# Fitting a nanobody to a charged, helical surface

How does a binder grip a surface where hydrocarbon side chains lie right beside acids and bases? Covering the hydrocarbon is usually favorable, but covering a charge strips away its water, a cost that new interactions must repay. A mostly helical DUF6477 family protein from Shimia poses this problem for our nanobody.

Target sequence: MQDILAKLDRLNRPRLLVRAAKAGATEYARDQDLRRHISHRNLPQYSEALSYLYELENTVDQQRRNGSAAYSIVKHIDLLIAMLGEAQLLRATQSF

Starting nanobody: QVQLVESGGGLVQPGGSLRLSCAASRSISSFLAVGWYRQAPGKERESVASHLRRGIIVYADSVKGRFTISRDNAKNTVYLQMNSLKPEDTAVYYCTTTDPNTFAMSWGQGTQVTVSS

All structures and outcomes here are computed, so each verdict on binding is a prediction drawn from a modeled interface. Numbering runs sequentially along each chain, with no antibody scheme. Mutations are always in the nanobody, and each variant is compared with the template, the best design so far.

## I56F+F103H

What happens with I56F in CDR2 and F103H in CDR3? The pair is expected to hurt badly, and the starting design remains the template.

In that design, I56 rests on target A20 and G24, while F103 lies against target R36, H37, K75 and D78. The variant has no reliable pose, so we cannot tell whether the bulk at 56 or the more polar ring at 103 is responsible.

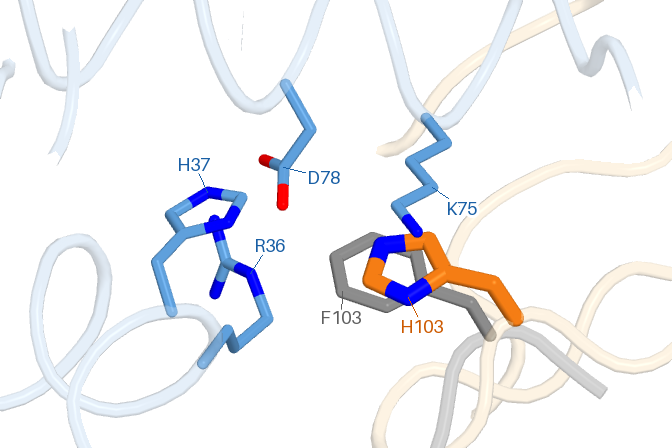
F103H near R36, H37, K75 and D78, with the old side chain gray, the new one orange and target residues blue. The close-ups each come from a single predicted structure, whose polar contacts are dashed; the discussion ignores those that don't recur across predictions.

## V58I+Y59N

How do the CDR2 neighbors V58I+Y59N fare? They give a predicted loss and are dropped.

Isoleucine keeps valine's packing on target L16 and I77 and also reaches A20. Position 59 only grazes L16 either way, and nanobody R53 gains a salt bridge to target D33. These contacts look favorable and leave the loss unexplained.

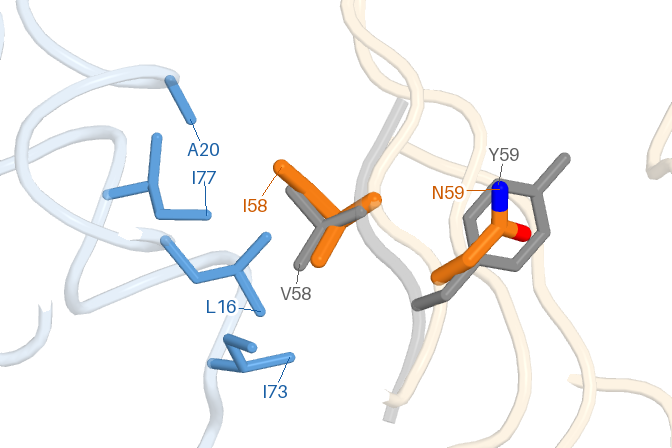
V58I+Y59N with target L16, A20, I73 and I77.

## L32Y+P100V

What about L32Y in CDR1 with P100V in CDR3? This combination is expected to reduce affinity, so the template stays.

L32 packs against target R36, V74 and D78. Tyrosine keeps the latter two and hydrogen-bonds to D78, but leaves R36. Valine, like proline, hardly reaches R36, and nanobody F103 loses touch with target H37. The lost packing may outweigh the new bond, though neither mutation is isolated.

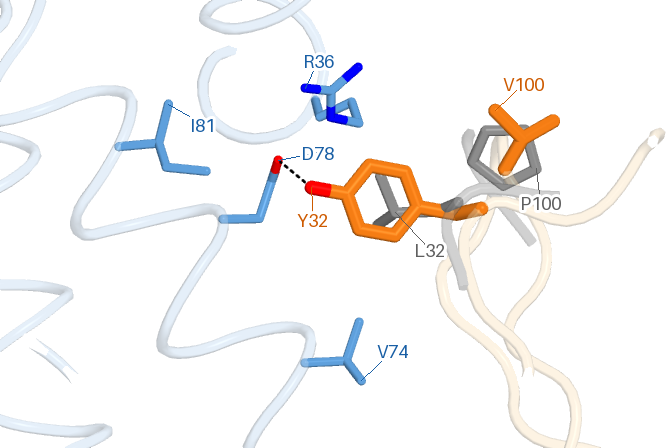
L32Y+P100V with target R36, V74, D78 and I81.

## P100Y

What does P100Y do alone in CDR3? It brings a predicted gain and becomes the template.

Where proline only brushes target R36, tyrosine forms a hydrogen bond with it. A long side chain with a polar tip plausibly suits this spot because it can span the gap and accept a bond from arginine.

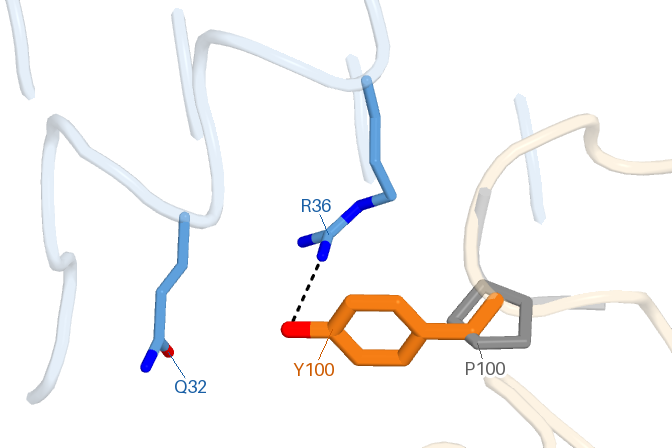
P100Y with target Q32 and R36.

## L52F+Y59P

Which way does L52F+Y59P in CDR2 move the design? It is expected to help, and both mutations join Y100 in the template.

Phenylalanine covers the same target residues as leucine, V74 and I77, perhaps filling that hydrophobic patch more completely. Proline at 59 skims target L16 as tyrosine does, but might stiffen the backbone. The credit belongs to the pair.

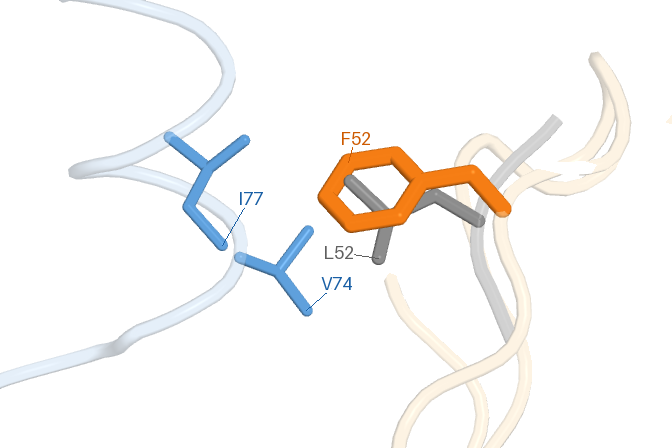
L52F with target V74 and I77.

## Y100A+F103L

How does CDR3 respond to Y100A+F103L? The result is a large predicted loss, and the variant is set aside.

Alanine cannot make tyrosine's hydrogen bond to target R36. Leucine at 103 holds on to R36 and K75 but gives up H37 and D78. Nanobody I56 picks up target A23, apparently small compensation for shrinking both aromatic side chains.

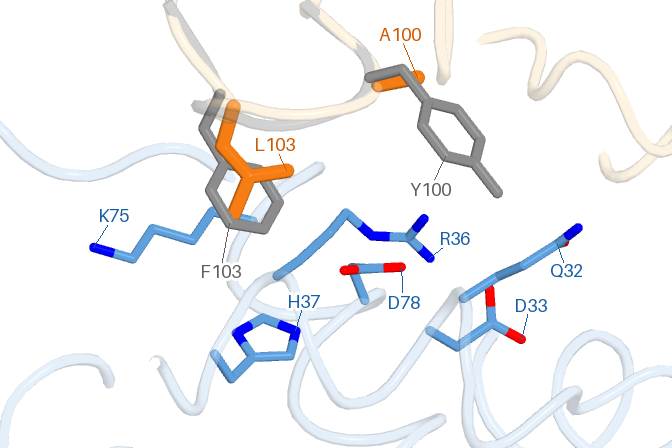
Y100A+F103L with target Q32, D33, R36, H37, K75 and D78.

## F52V+P59I

What follows from F52V+P59I in CDR2? The pair is expected to hurt, leaving F52 and P59 in place.

Valine still meets target V74 but falls short of I77, while position 59 remains marginal to L16. Nanobody R54 loses a hydrogen bond to target Q32, and R53 gains a salt bridge to D33 while approaching the positive R36. Poorer hydrophobic coverage is one likely contributor.

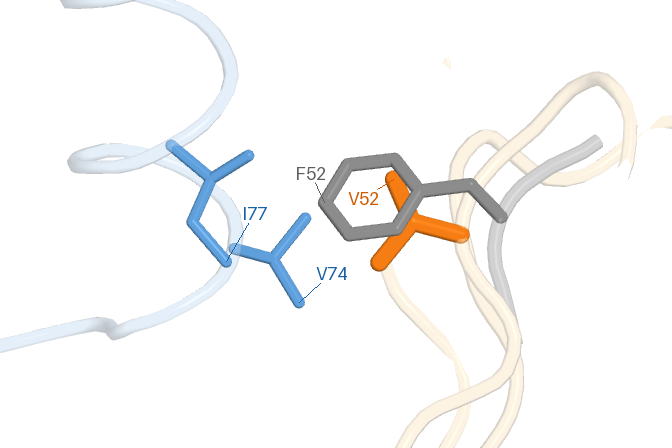
F52V with target V74 and I77.

## F52E+R54Y

Suppose CDR2 takes F52E+R54Y: what then? Affinity is expected to fall sharply, and the template is unchanged.

In the template, F52 covers target V74 and I77, while R54 hydrogen-bonds to Q32 and the E27 backbone and forms a salt bridge with D33. The variant cannot be placed with confidence. Putting a charge on hydrocarbon while removing one from beside an acid could be costly on both sides.

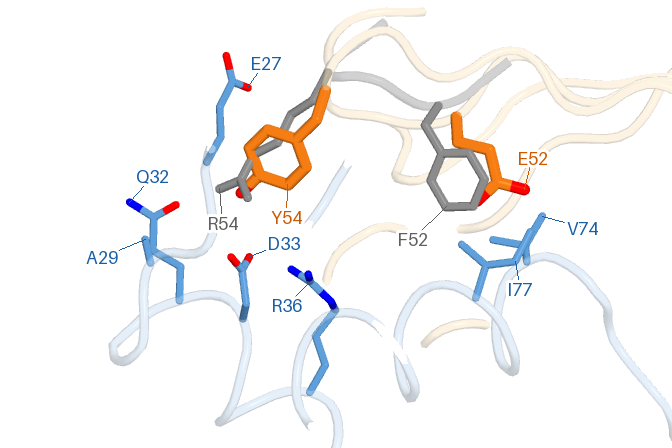
F52E+R54Y laid onto the template's pose, with target E27, A29, Q32, D33, R36, V74 and I77.

## L32M

Does L32M in CDR1 make a difference? It produces a large predicted loss, so leucine stays.

Methionine retains target R36 and V74 but loses D78. Elsewhere, nanobody R54 lets go of Q32 and I56 gains A23. Leucine's branched shape may fit better than a flexible chain, although these modest shifts do not fully explain so large an effect.

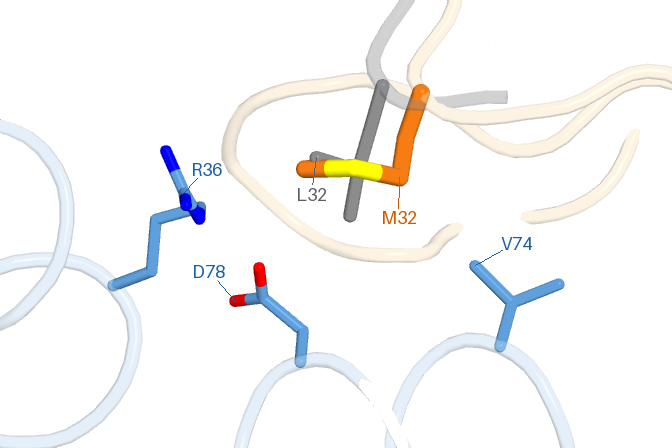
L32M with target R36, V74 and D78.

## F103W

Where does F103W in CDR3 leave us? It is expected to reduce affinity and is not kept.

Tryptophan packs on target R36, H37 and K75 as phenylalanine does, but replaces the packing against D78 with a hydrogen bond. That exchange seems a poor one, perhaps because the larger ring fits less snugly.

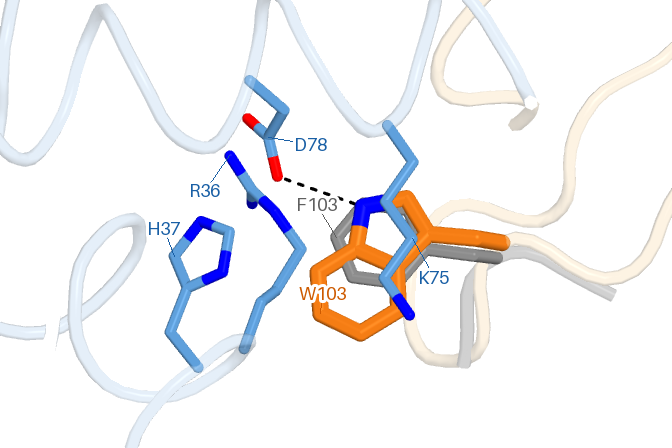
F103W with target R36, H37, K75 and D78.

## R54Y

What is the effect of R54Y by itself in CDR2? It is a predicted loss, and the template keeps arginine.

Tyrosine merely leans on target E27, forfeiting the hydrogen bonds to its backbone and Q32 and the salt bridge to D33, while nanobody I56 gains A23. This acidic patch appears to favor a positive partner. The loss is milder than with F52E+R54Y, suggesting that glutamate adds its own penalty there.

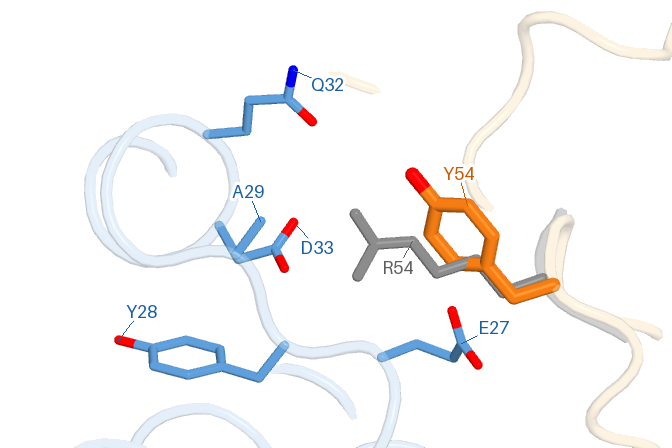
R54Y with target E27, Y28, A29, Q32 and D33.

## A33V+Y100E

How about A33V in CDR1 together with Y100E in CDR3? They are expected to hurt severely, and neither is carried forward.

In the template, A33 sits against target V74 and Y100 bonds to R36. Glutamate could in principle pair with that arginine, but no dependable pose emerges. Valine might crowd V74, or glutamate might be repelled by target D33; this variant cannot separate the two.

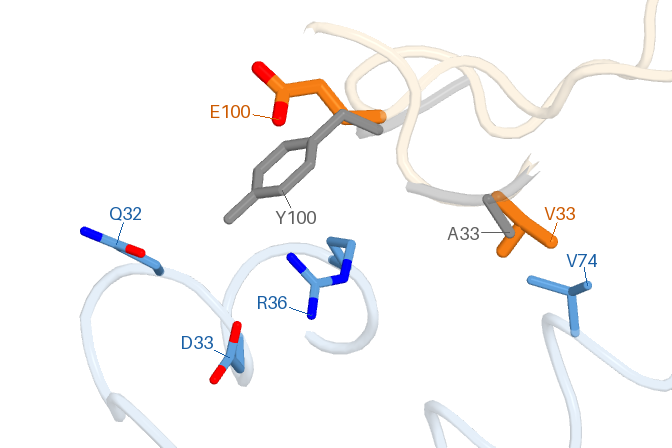
A33V+Y100E laid onto the template's pose, with target Q32, D33, R36 and V74.

## Y100P

What does the CDR3 reversion Y100P do in the current template? It gives a predicted loss, so tyrosine remains.

The hydrogen bond to target R36 disappears, and nanobody R53 and R54 now lie close to that like charge. Together with P100Y, this supports tyrosine's contribution both with and without L52F+Y59P.

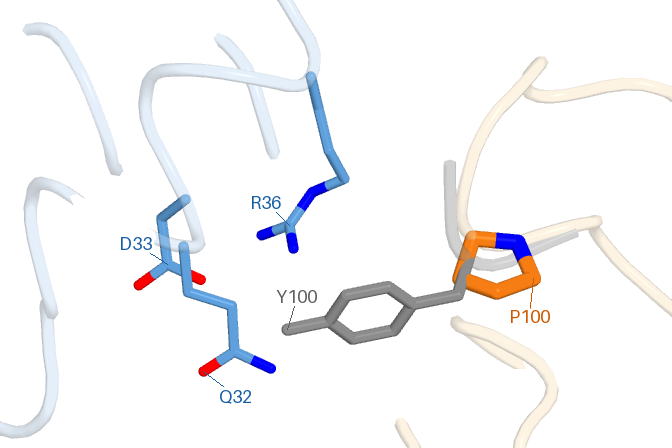
Y100P with target Q32, D33 and R36.

## L32K+S50L

What comes of L32K in CDR1 plus S50L in CDR2? The pair is expected to reduce affinity greatly and is discarded.

Lysine packs on target V74 and D78 and forms a salt bridge with D78, but brings its charge near R36, where leucine simply packs. L50 presses on target I73 and V74, which serine scarcely meets. Nanobody Y100 adds packing on R36, I56 trades G24 for A23, and R54 loses Q32. Repulsion at 32, crowding at 50, or both could be responsible.

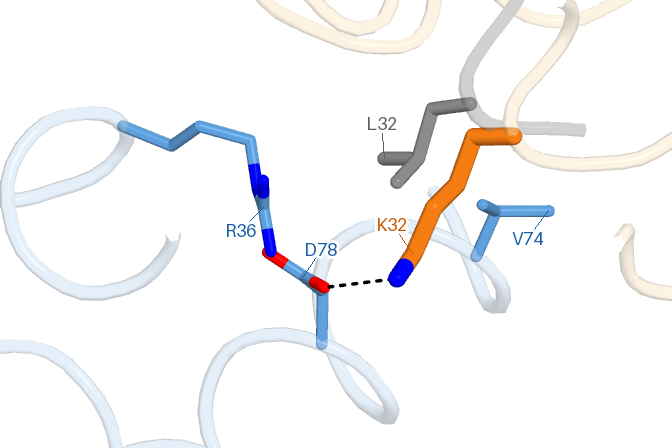
L32K with target R36, V74 and D78.

## A33L

How does the design take A33L in CDR1? The predicted loss is large, and alanine is retained.

Alanine already packs on target V74, and with leucine the complex has no trustworthy pose. Since the variant carrying A33V also lacks one, a reasonable inference is that there is little room beyond a methyl group.

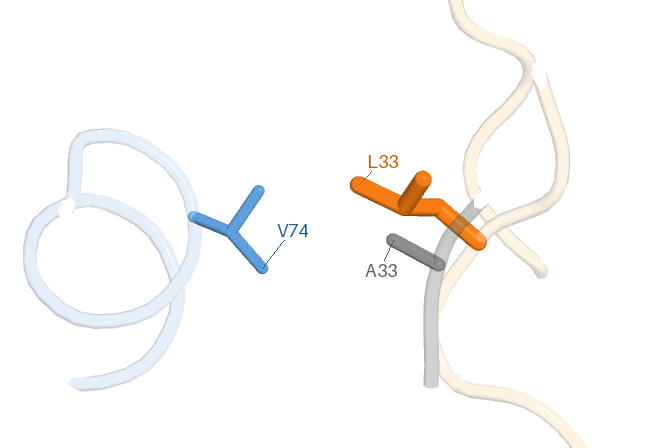
A33L with target V74.

## F103R

What does F103R in CDR3 bring? It is expected to hurt, so phenylalanine stays.

Arginine still packs on target R36 and K75, hydrogen-bonds to H37 and the R36 backbone, and forms a salt bridge with D78. Yet it gives up ring packing on H37 and D78 and must shed water near other positive groups. As with tryptophan, added polar bonds seem not to replace phenylalanine's fit.

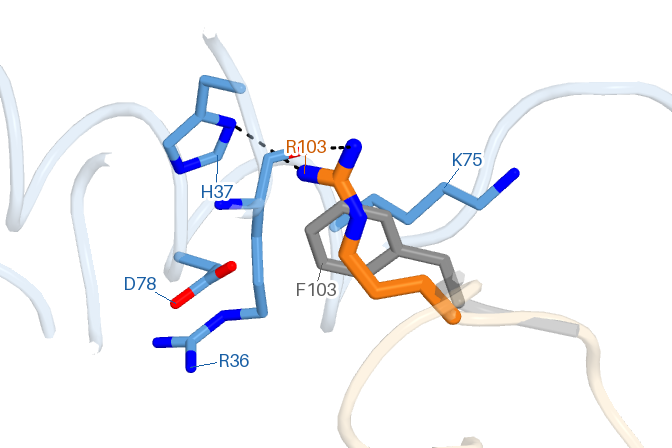
F103R with target R36, H37, K75 and D78.

## R54K+I56L

How does R54K+I56L in CDR2 compare? It is expected to enhance affinity and becomes the template.

Lysine keeps the salt bridge to target D33 and the hydrogen bond to the E27 backbone, though not the one to Q32. Leucine replaces isoleucine's packing on target A20 and G24 with light touches across A20, A23, G24, I77 and I81. Framework D61 gains a salt bridge to target R19, which may contribute, but neither mutation can be credited alone.

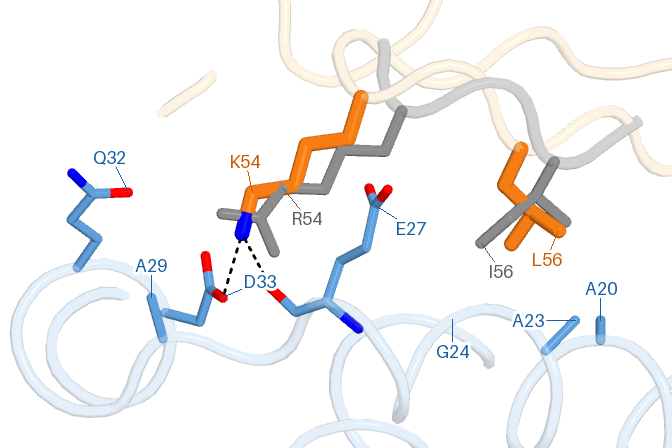
R54K+I56L with target A20, A23, G24, E27, A29, Q32 and D33.

## What this target wants

The best design carries L52F+R54K+I56L+Y59P+P100Y. It has a confidently modeled interface and is predicted to bind far better than the start.

Final nanobody: QVQLVESGGGLVQPGGSLRLSCAASRSISSFLAVGWYRQAPGKERESVASHFRKGLIVPADSVKGRFTISRDNAKNTVYLQMNSLKPEDTAVYYCTTTDYNTFAMSWGQGTQVTVSS

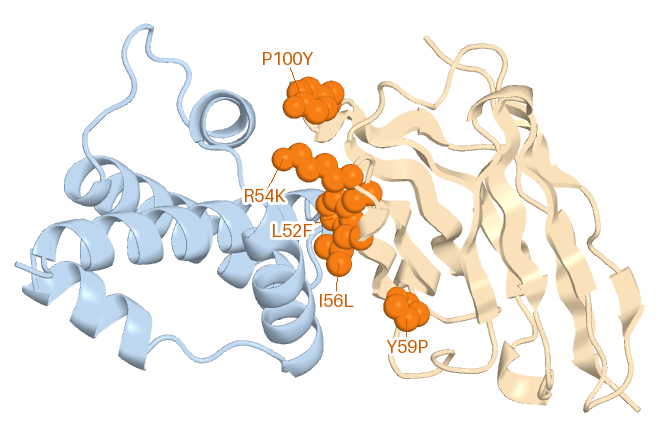
The whole final complex, with the target pale blue, the nanobody pale orange and side chains that differ from the start as orange spheres.

Around target V74 and I77, the predictions favor closely fitted side chains: leucine at nanobody position 32, a small alanine at 33 and phenylalanine at 52, supported by V58 and T98. Leucine at 56 and proline at 59 touch the target only lightly and, like F52, enter as members of pairs.

Among the target's charges, they favor a positive side chain at 54 facing D33 and the E27 backbone, tyrosine at 100 bonding to R36, and phenylalanine at 103 lying across R36, H37, K75 and D78. Framework D61 pairs with target R19, although nanobody K64 leaves a like charge nearby.

The predictions argue against enlarging position 33, placing a charge at 32 or 52, and removing the charge at 54 or the tyrosine at 100. They also discourage trading the packing of L32 or F103 for polar bonds: every variant that gains a hydrogen bond or salt bridge to target D78 is a predicted loss.